The target was small ubiquitin-related modifier (SUMO), a protein that cells attach to other proteins to regulate them. Its site for this antibody Fv comprised a strand, the neighbouring helix and nearby loops, with hydrophobic side chains bordered by charged ones.

Target sequence: MADEKPKEGVKTENNEHINLKVAGQDGSVVQFKIKRHTPLSKLMKAYCERQGLSMRQIRFRFDGQPINETDTPSQLEMEDEDTIDVFQQQTGGSAL

Starting heavy and light chains: VH: EVQLVQSGAEVKKPGASVKVSCKASGYTFEDYNMHWVRQAPGQGLEWIGYIIPDLMLKTYARKFQGRVTMTADTSTSTVYMELSSLRSEDTAVYYCARTLGYDIRSEAYWGQGTLVTVSS VL: DVQVTQSPSSLSASVGDRVTITCRSSQSSLYYDGKETLSWYLHKPGKAPQLLIYEASKRASGVPDRFSGSGSGTDFTLTISSLQPEDFATYYCQQMSPRDYTFGQGTKVEIK

Folding the sequences together gives this model.
């Protein structure tokens, strides 16, 4: 049976990887190329390792929503060149 | 068994580039990080950087930032390291090395090394 | 930048000797996950380096128990309890921090 949507076949089978950007509050951008079914926790851990950050001190969001440990690019319907935003929790307490 | 087989020796002139390959076998290529380390004659080991093939994430030592590029080809289970603007002090044996485990940072499995000679 | 200094730079020893090599880092090797990010390697001319110790004190698979690692934070020690003929080599520690996986300068262990 032919694929009802040509893009559907490309998304699931012929395009295993997508490019994602992780943007820090400092203006930094780290690029990833990740399989659509890989848990985003792998990306988040690698980002923290590279940046020297604690997972406890930062949060990752896509489209304003927190990324859960088991979420995948496919589950969150991420597209090529999408951006994940990183927010550091303030140390030493809340705003004055 | 884990094996890392590197490309053969290279002789280059100053200002050229070199691209060293490292073909991996005996494990799931995407699951482990690949490091590059070099040793110049009479010198110690020097870390260059690593690539995470599954994420195409690259981390380079500051000394090499801007001159080194690491890539991976999952269809051939091969990692590449390209070093540009070569100088005589880049003469070294270059090693690829895979980490011991998924969550373990240490370089456990090493290629045989590739001698790169940079001479006028 | 992280500075990693080994001591001594070289030593002469006989088969059966106890050998101690120290490694000092300018920054703590303790990572956010509570692991010590310090490793020890053995390197012989013409051969690839061999991992001996990871996470400061854990022996890699197949490494004889005459090799042991100890220490934490900034000061670490590799001990070879009874030196064997195959142990004459150069030993390197490596401290791993973000974007800086620095090797020490090496300690050459030579036959007396």
């Amino acid at each position: 049976m032919a694929d009802e949507k040509p893009k559907e076949g490309v998304k699931t089978e012929n395009n295993e990887h997508i490019n994602l950007k992780v943007a820090g509050q400092d203006g930094s951008v780290v690029q990833f190329k990740i399989k659509r079914h890989t848990p985003l926790s792998k990306l988040m851990k690698a980002y923290c390792e590279r940046q020297g950050l604690s997972m406890r001190q930062i949060r990752f969001r896509f489209d304003g929503q927190p990324i859960n440990e088991t979420d995948t690019p496919s589950q969150l319907e991420m597209e090529d060149e999408d951006t994940i935003d990183v927010f550091q929790q303030q140390t030493g307490g809340s705003a004055l | 068994e884990v094996q890392l087989v590197q490309s053969g020796a290279e002789v280059k002139k100053p200002g050229a580039s070199v691209k060293v390959s490292c073909k991996a076998s005996g494990y799931t290529f995407e699951d482990y990080n690949m490091h590059w380390v070099r040793q110049a004659p009479g010198q110690g080991l020097e870390w260059i950087g690593y690539i995470i093939p599954d994420l195409m994430l690259k981390t380079y030592a500051r000394k090499f930032q801007g001159r080194v590029t690491m890539t991976a080809d999952t269809s051939t289970s091969t990692v590449y390291m390209e070093l540009s603007s070569l100088r005589s002090e880049d003469t070294a044996v270059y090693y690829c090395a895979r980490t011991l485990g998924y969550d373990i940072r240490s370089e456990a499995y090493w290629g045989q090394g590739t001698l790169v000679t940079v001479s006028s | 930048d992280v500075q990693v200094t080994q001591s001594p730079s070289s030593l002469s020893a006989s088969v059966g000797d106890r050998v101690t090599i120290t490694c000092r880092s300018s920054q703590s090797s303790l990572y956010y996950d509570g692991k010590e990010t310090l490793s020890w390697y053995l390197h012989k001319p013409g051969k690839a380096p061999q991992l001996l110790i990871y996470e400061a004190s854990k022996r890699a698979s197949g490494v004889p128990d005459r090799f042991s690692g100890s220490g934490s934070g900034t000061d670490f020690t590799l001990t070879i309890s009874s030196l064997q003929p195959e142990d004459f080599a150069t030993y390197y520690c490596q401290q791993m921090s973000p974007r800086d996986y620095t090797f020490g300068q090496g300690t050459k262990v030579e036959i007396k």

Residues are numbered sequentially along each chain, not by an antibody scheme. All structures and effects on binding were computed, not measured.

In the starting model, heavy CDR2 lay against target strand residues Phe32 to Ile34 and target helix residues Lys42, Leu43, Ala46 and Arg50. Heavy CDR3 and light CDR1 met target Glu49.

## Candidate 1: heavy p.Tyr50His

Heavy p.Tyr50His, in CDR2, gave a far lower predicted affinity than the starting design. The tyrosine had only grazed target Arg50, yet with the smaller, more polar histidine the complex could not be modelled reliably. So slight a contact did not explain the loss.

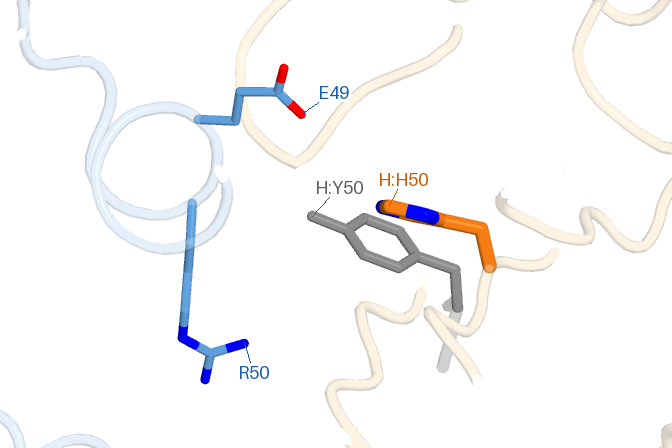
Heavy p.Tyr50His near target Glu49 and Arg50, with the old side chain gray, the new one orange and target residues blue. In every panel, a dashed line is a polar contact in that particular model; the discussion ignores those that don't recur across predictions.

## Candidate 2: heavy p.Tyr50Val

With heavy p.Tyr50Val, predicted affinity was also far lower, and no dependable binding geometry emerged. Since neither a smaller ring nor a branched aliphatic group could substitute, the tyrosine may have supported the surrounding loops.

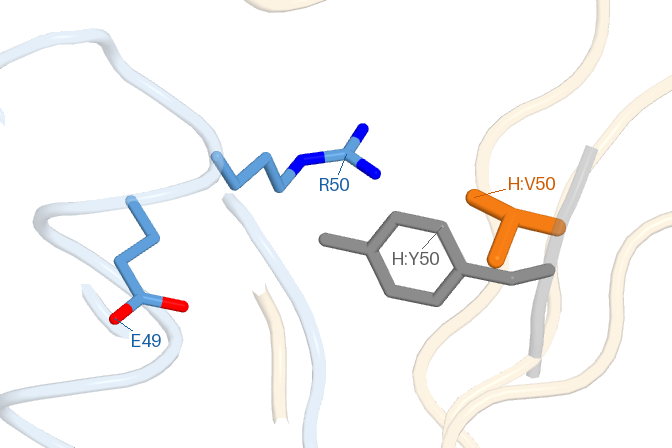
Heavy p.Tyr50Val beside target Glu49 and Arg50.

## Candidate 3: light p.Tyr101Val

Light p.Tyr101Val, in CDR3, lowered predicted affinity sharply. The tyrosine had made marginal contact with target Glu49, and the valine variant could not be placed with confidence. A structural role for the ring was plausible but unproven.

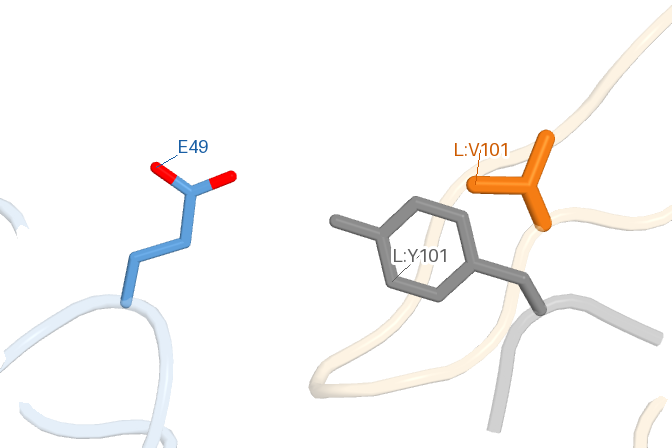
Light p.Tyr101Val with target Glu49.

## Candidate 4: heavy p.Leu57Val

Predicted affinity after heavy p.Leu57Val, in CDR2, was much lower. Leucine had rested against target Phe32, Ala46 and Arg50, bridging strand and helix. Valine is one carbon shorter and probably could not span that gap, although its model was too uncertain to show this.

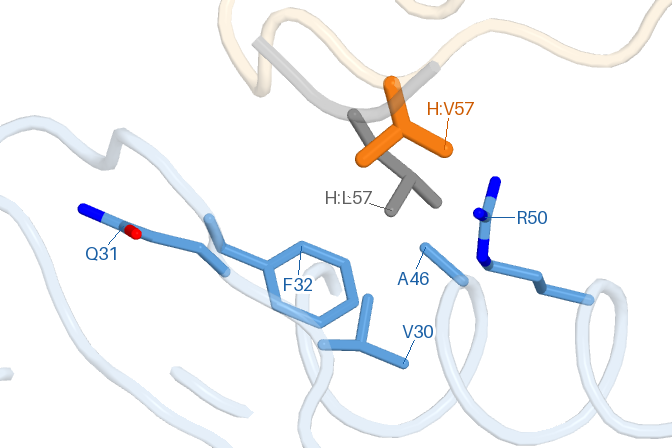
Heavy p.Leu57Val among target Phe32, Ala46 and Arg50.

## Candidate 5: light p.Tyr101Arg

Light p.Tyr101Arg left predicted affinity lower than that of the starting design. Arginine turned a marginal contact with target Glu49 into a salt bridge, but heavy Leu55 lost its packing against target Leu43. The new charge pair apparently did not make up for losing the ring or that hydrophobic contact.

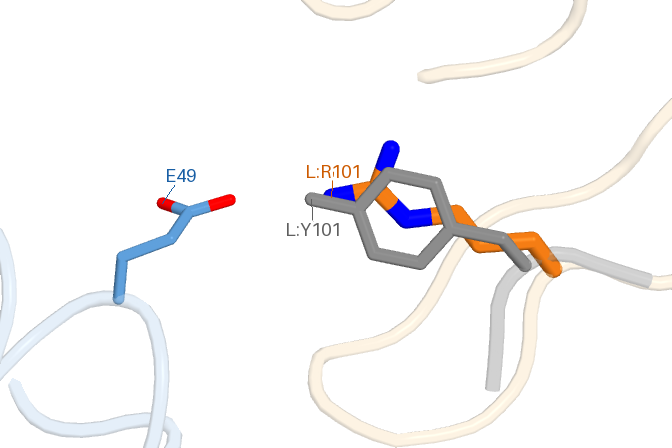
Light p.Tyr101Arg alongside target Glu49.

## Candidate 6: heavy p.Thr59Tyr

The CDR2 mutation heavy p.Thr59Tyr produced a far lower predicted affinity. Threonine had hydrogen-bonded to target Arg50, whereas the variant had no trustworthy placement. The much larger tyrosine may have broken that bond and crowded the arginine.

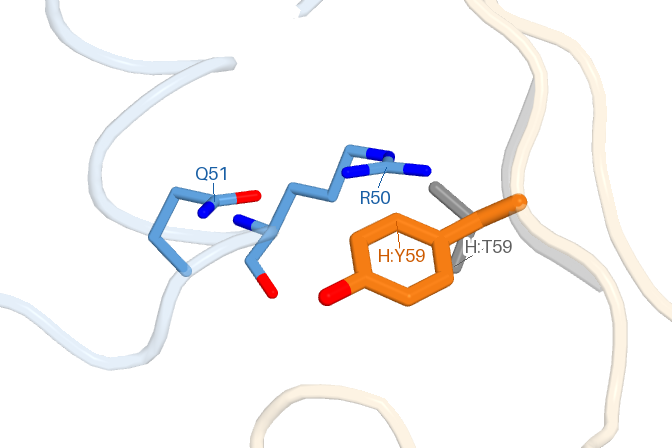
Heavy p.Thr59Tyr, overlaid on the earlier design's pose, with target Arg50 and Gln51.

## Candidate 7: heavy p.Tyr102Trp

For heavy p.Tyr102Trp, in CDR3, predicted affinity came out far lower. The tyrosine had no consistent contact with the target, and the tryptophan complex was poorly defined, so the contacts offered no explanation.

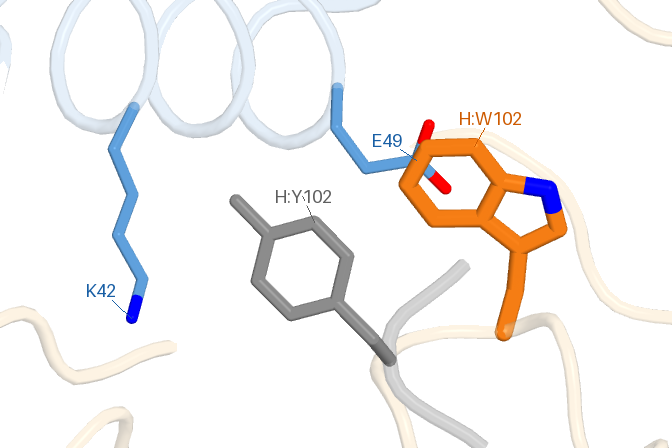
Heavy p.Tyr102Trp, superimposed on the earlier design's pose, with target Lys42 and Glu49.

## Candidate 8: heavy p.Asp54Trp

Heavy p.Asp54Trp, in CDR2, made predicted affinity much lower. Aspartate had lain against target Lys42 and formed a salt bridge with it. Tryptophan removed the charge and added bulk, either of which could explain why no reliable arrangement was found.

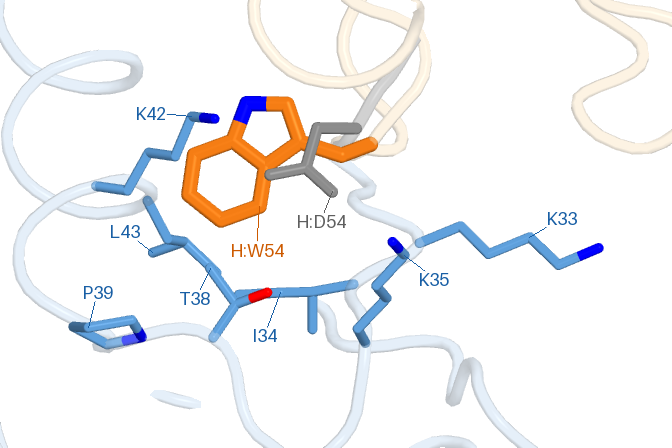
Heavy p.Asp54Trp, laid onto the earlier design's pose, with target residues including Lys35, Thr38 and Lys42.

## Candidate 9: light p.Tyr31His

With light p.Tyr31His, in CDR1, predicted affinity was higher, and this candidate replaced the starting design as the running best. Tyrosine had packed against target Glu49 and hydrogen-bonded to its backbone. Histidine kept the packing but bonded to the glutamate side chain instead. Its shorter ring may have placed a donor at a better distance from the carboxylate.

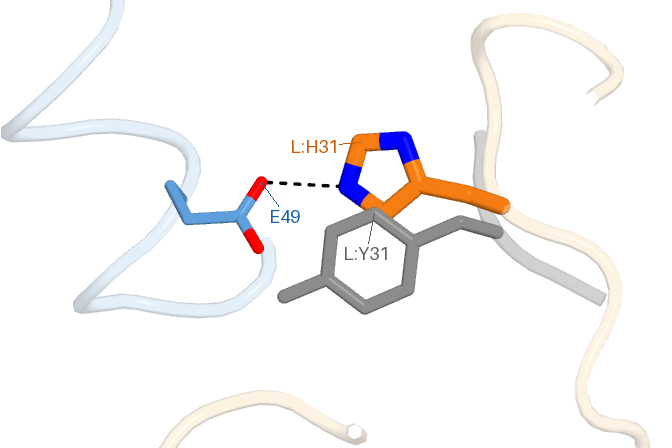
Light p.Tyr31His next to target Glu49.

## Candidate 10: heavy p.Leu57Val

Heavy p.Leu57Val, now combined with light His31, gave a far lower predicted affinity than the running best. Leucine's contacts with target Phe32, Ala46 and Arg50 gave way to an uncertain complex. The light-chain gain evidently did not compensate for the shorter side chain.

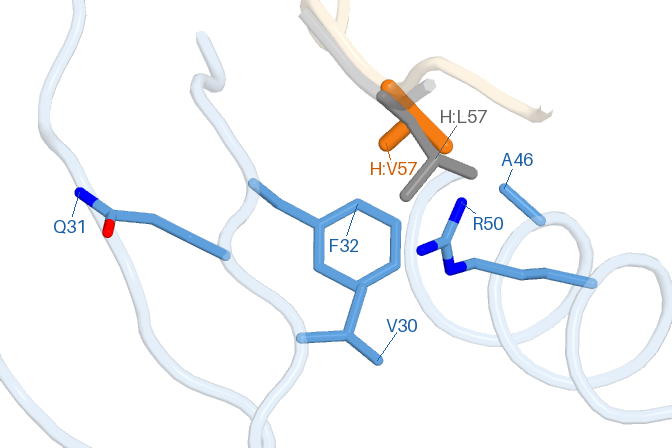
Heavy p.Leu57Val with target Phe32, Ala46 and Arg50.

## Candidate 11: heavy p.Leu55Phe

Introducing heavy p.Leu55Phe into CDR2 lowered predicted affinity greatly. Like leucine, phenylalanine packed against target Phe32, Ile34, Lys42 and Leu43 and made a backbone-to-backbone hydrogen bond with target Lys33. It also reached target Ala46, but heavy Leu57 lost contact with that residue, and heavy Asp54 stopped packing against target Lys42. The larger ring seemed to gain its contact by displacing its neighbours.

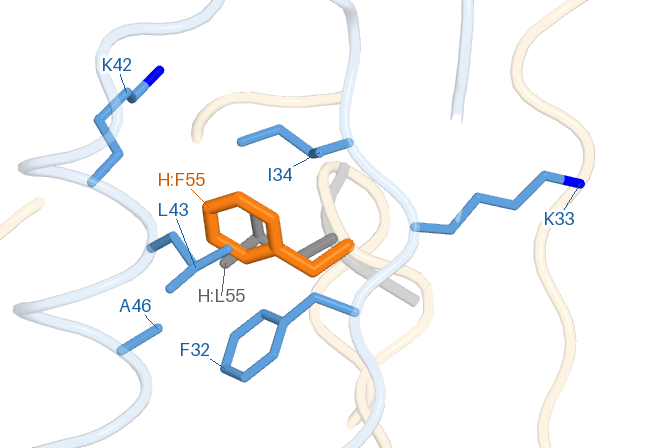
Heavy p.Leu55Phe amid target Phe32, Lys33, Ile34, Lys42, Leu43 and Ala46.

## Candidate 12: light p.Ser97Arg

After light p.Ser97Arg, in CDR3, predicted affinity was far lower. Serine had not engaged the target steadily, and the variant's binding mode was unresolved. The contacts left the cause open, though a long, charged side chain might have disturbed the loop.

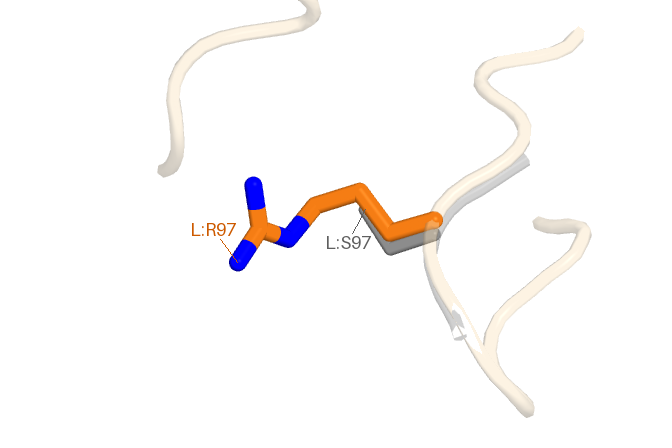
Light p.Ser97Arg, with no target residue near enough to be drawn.

## Candidate 13: heavy p.Leu57Ile

Heavy p.Leu57Ile resulted in a much lower predicted affinity. Isoleucine matches leucine in size but branches closer to the backbone, and it yielded no dependable complex. The fit against target Phe32, Ala46 and Arg50 therefore appeared to depend on shape as well as hydrophobicity.

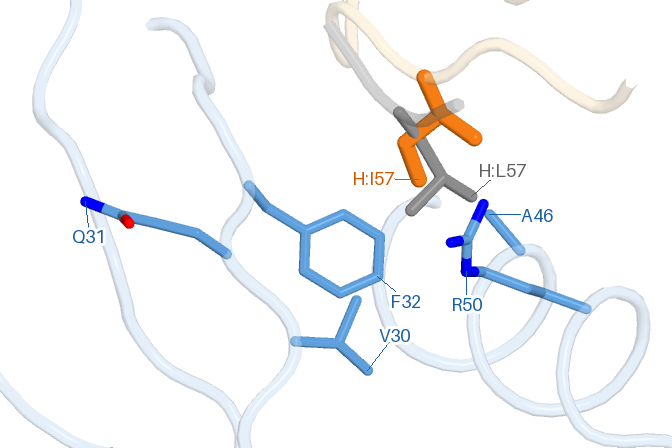
Heavy p.Leu57Ile near target Phe32, Ala46 and Arg50.

## Candidate 14: heavy p.Asp54Glu

Heavy p.Asp54Glu gave a higher predicted affinity and joined light His31 in the running best. Both acids packed against target Lys42 and formed a salt bridge with it, so the contacts alone did not distinguish them. Unlike tryptophan, glutamate preserved the charge, and its extra methylene may have let the pair meet with less strain.

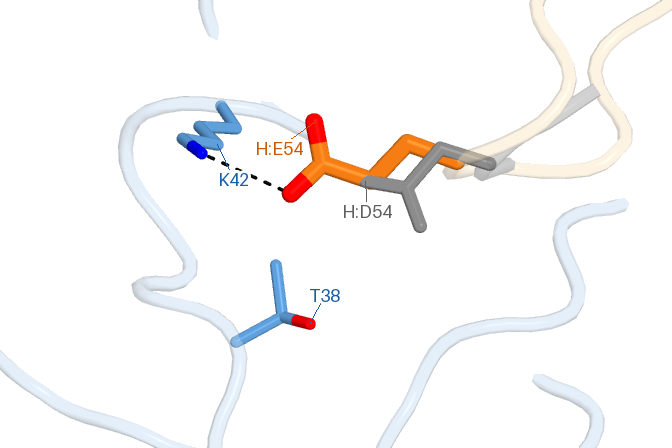
Heavy p.Asp54Glu with target Thr38 and Lys42.

## Candidate 15: heavy p.Leu57Val

When heavy p.Leu57Val was made alongside heavy Glu54 and light His31, predicted affinity was far lower than for the running best. Valine still touched target Phe32 but lost target Ala46 and Arg50, supporting the idea that it was too short to reach the helix. Heavy Leu55 also lost its packing against target Lys42. A new hydrogen bond from light Tyr101 to target Glu49 apparently could not offset these losses.

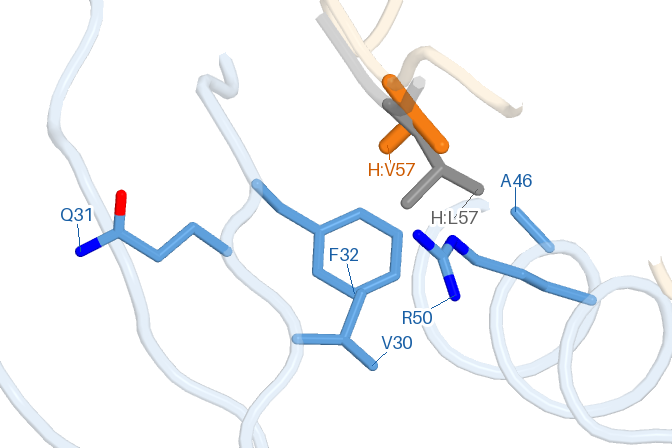
Heavy p.Leu57Val beside target Phe32, Ala46 and Arg50.

## The overall best

Candidate 14, carrying light p.Tyr31His and heavy p.Asp54Glu, was the best design, with a confidently modelled interface and a far higher predicted affinity than the start.

Final heavy and light chains: VH: EVQLVQSGAEVKKPGASVKVSCKASGYTFEDYNMHWVRQAPGQGLEWIGYIIPELMLKTYARKFQGRVTMTADTSTSTVYMELSSLRSEDTAVYYCARTLGYDIRSEAYWGQGTLVTVSS VL: DVQVTQSPSSLSASVGDRVTITCRSSQSSLHYDGKETLSWYLHKPGKAPQLLIYEASKRASGVPDRFSGSGSGTDFTLTISSLQPEDFATYYCQQMSPRDYTFGQGTKVEIK

Some unmutated residues also gained contacts. Heavy Lys58 hydrogen-bonded through its backbone to target Arg50, and heavy Thr59 added packing there. Light Tyr32 lay along target Gly52, Leu53 and Ser54, bonding to the glycine's backbone. These changes could not be assigned to either mutation alone.

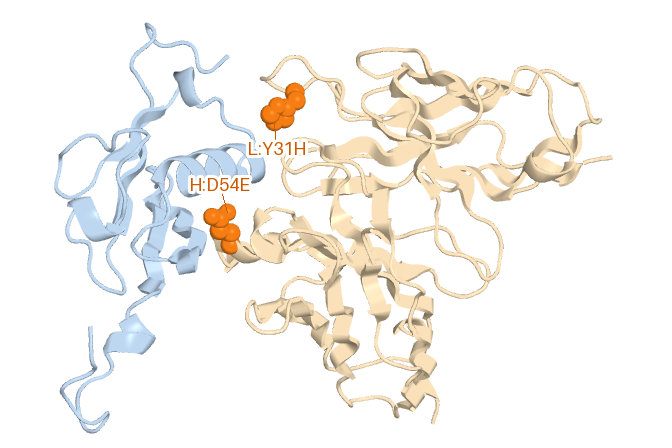
The whole final complex, with the target pale blue, the binder pale orange and the side chains that differ from the start as orange spheres.

## What the predictions favored

The predictions favored a closely fitted hydrophobic centre, with leucines at heavy 55 and 57 joining the target's strand to its helix. Around it they favored an acid at heavy 54 for target Lys42, preferably glutamate, and a small hydrogen-bonding threonine at heavy 59 for target Arg50. Histidine at light 31 suited target Glu49. Salt bridges from heavy Glu30 to target Lys35 and from heavy Arg105 to target Glu49 persisted, but were never tested by mutation.

The predictions disfavored beta-branched residues at heavy 57 and bulky aromatics at heavy 54, 55 and 59. They also favored keeping heavy Tyr50, heavy Tyr102, light Ser97 and light Tyr101, despite how little these touched the target. Candidates that gained a contact while losing central packing consistently had lower predicted affinity.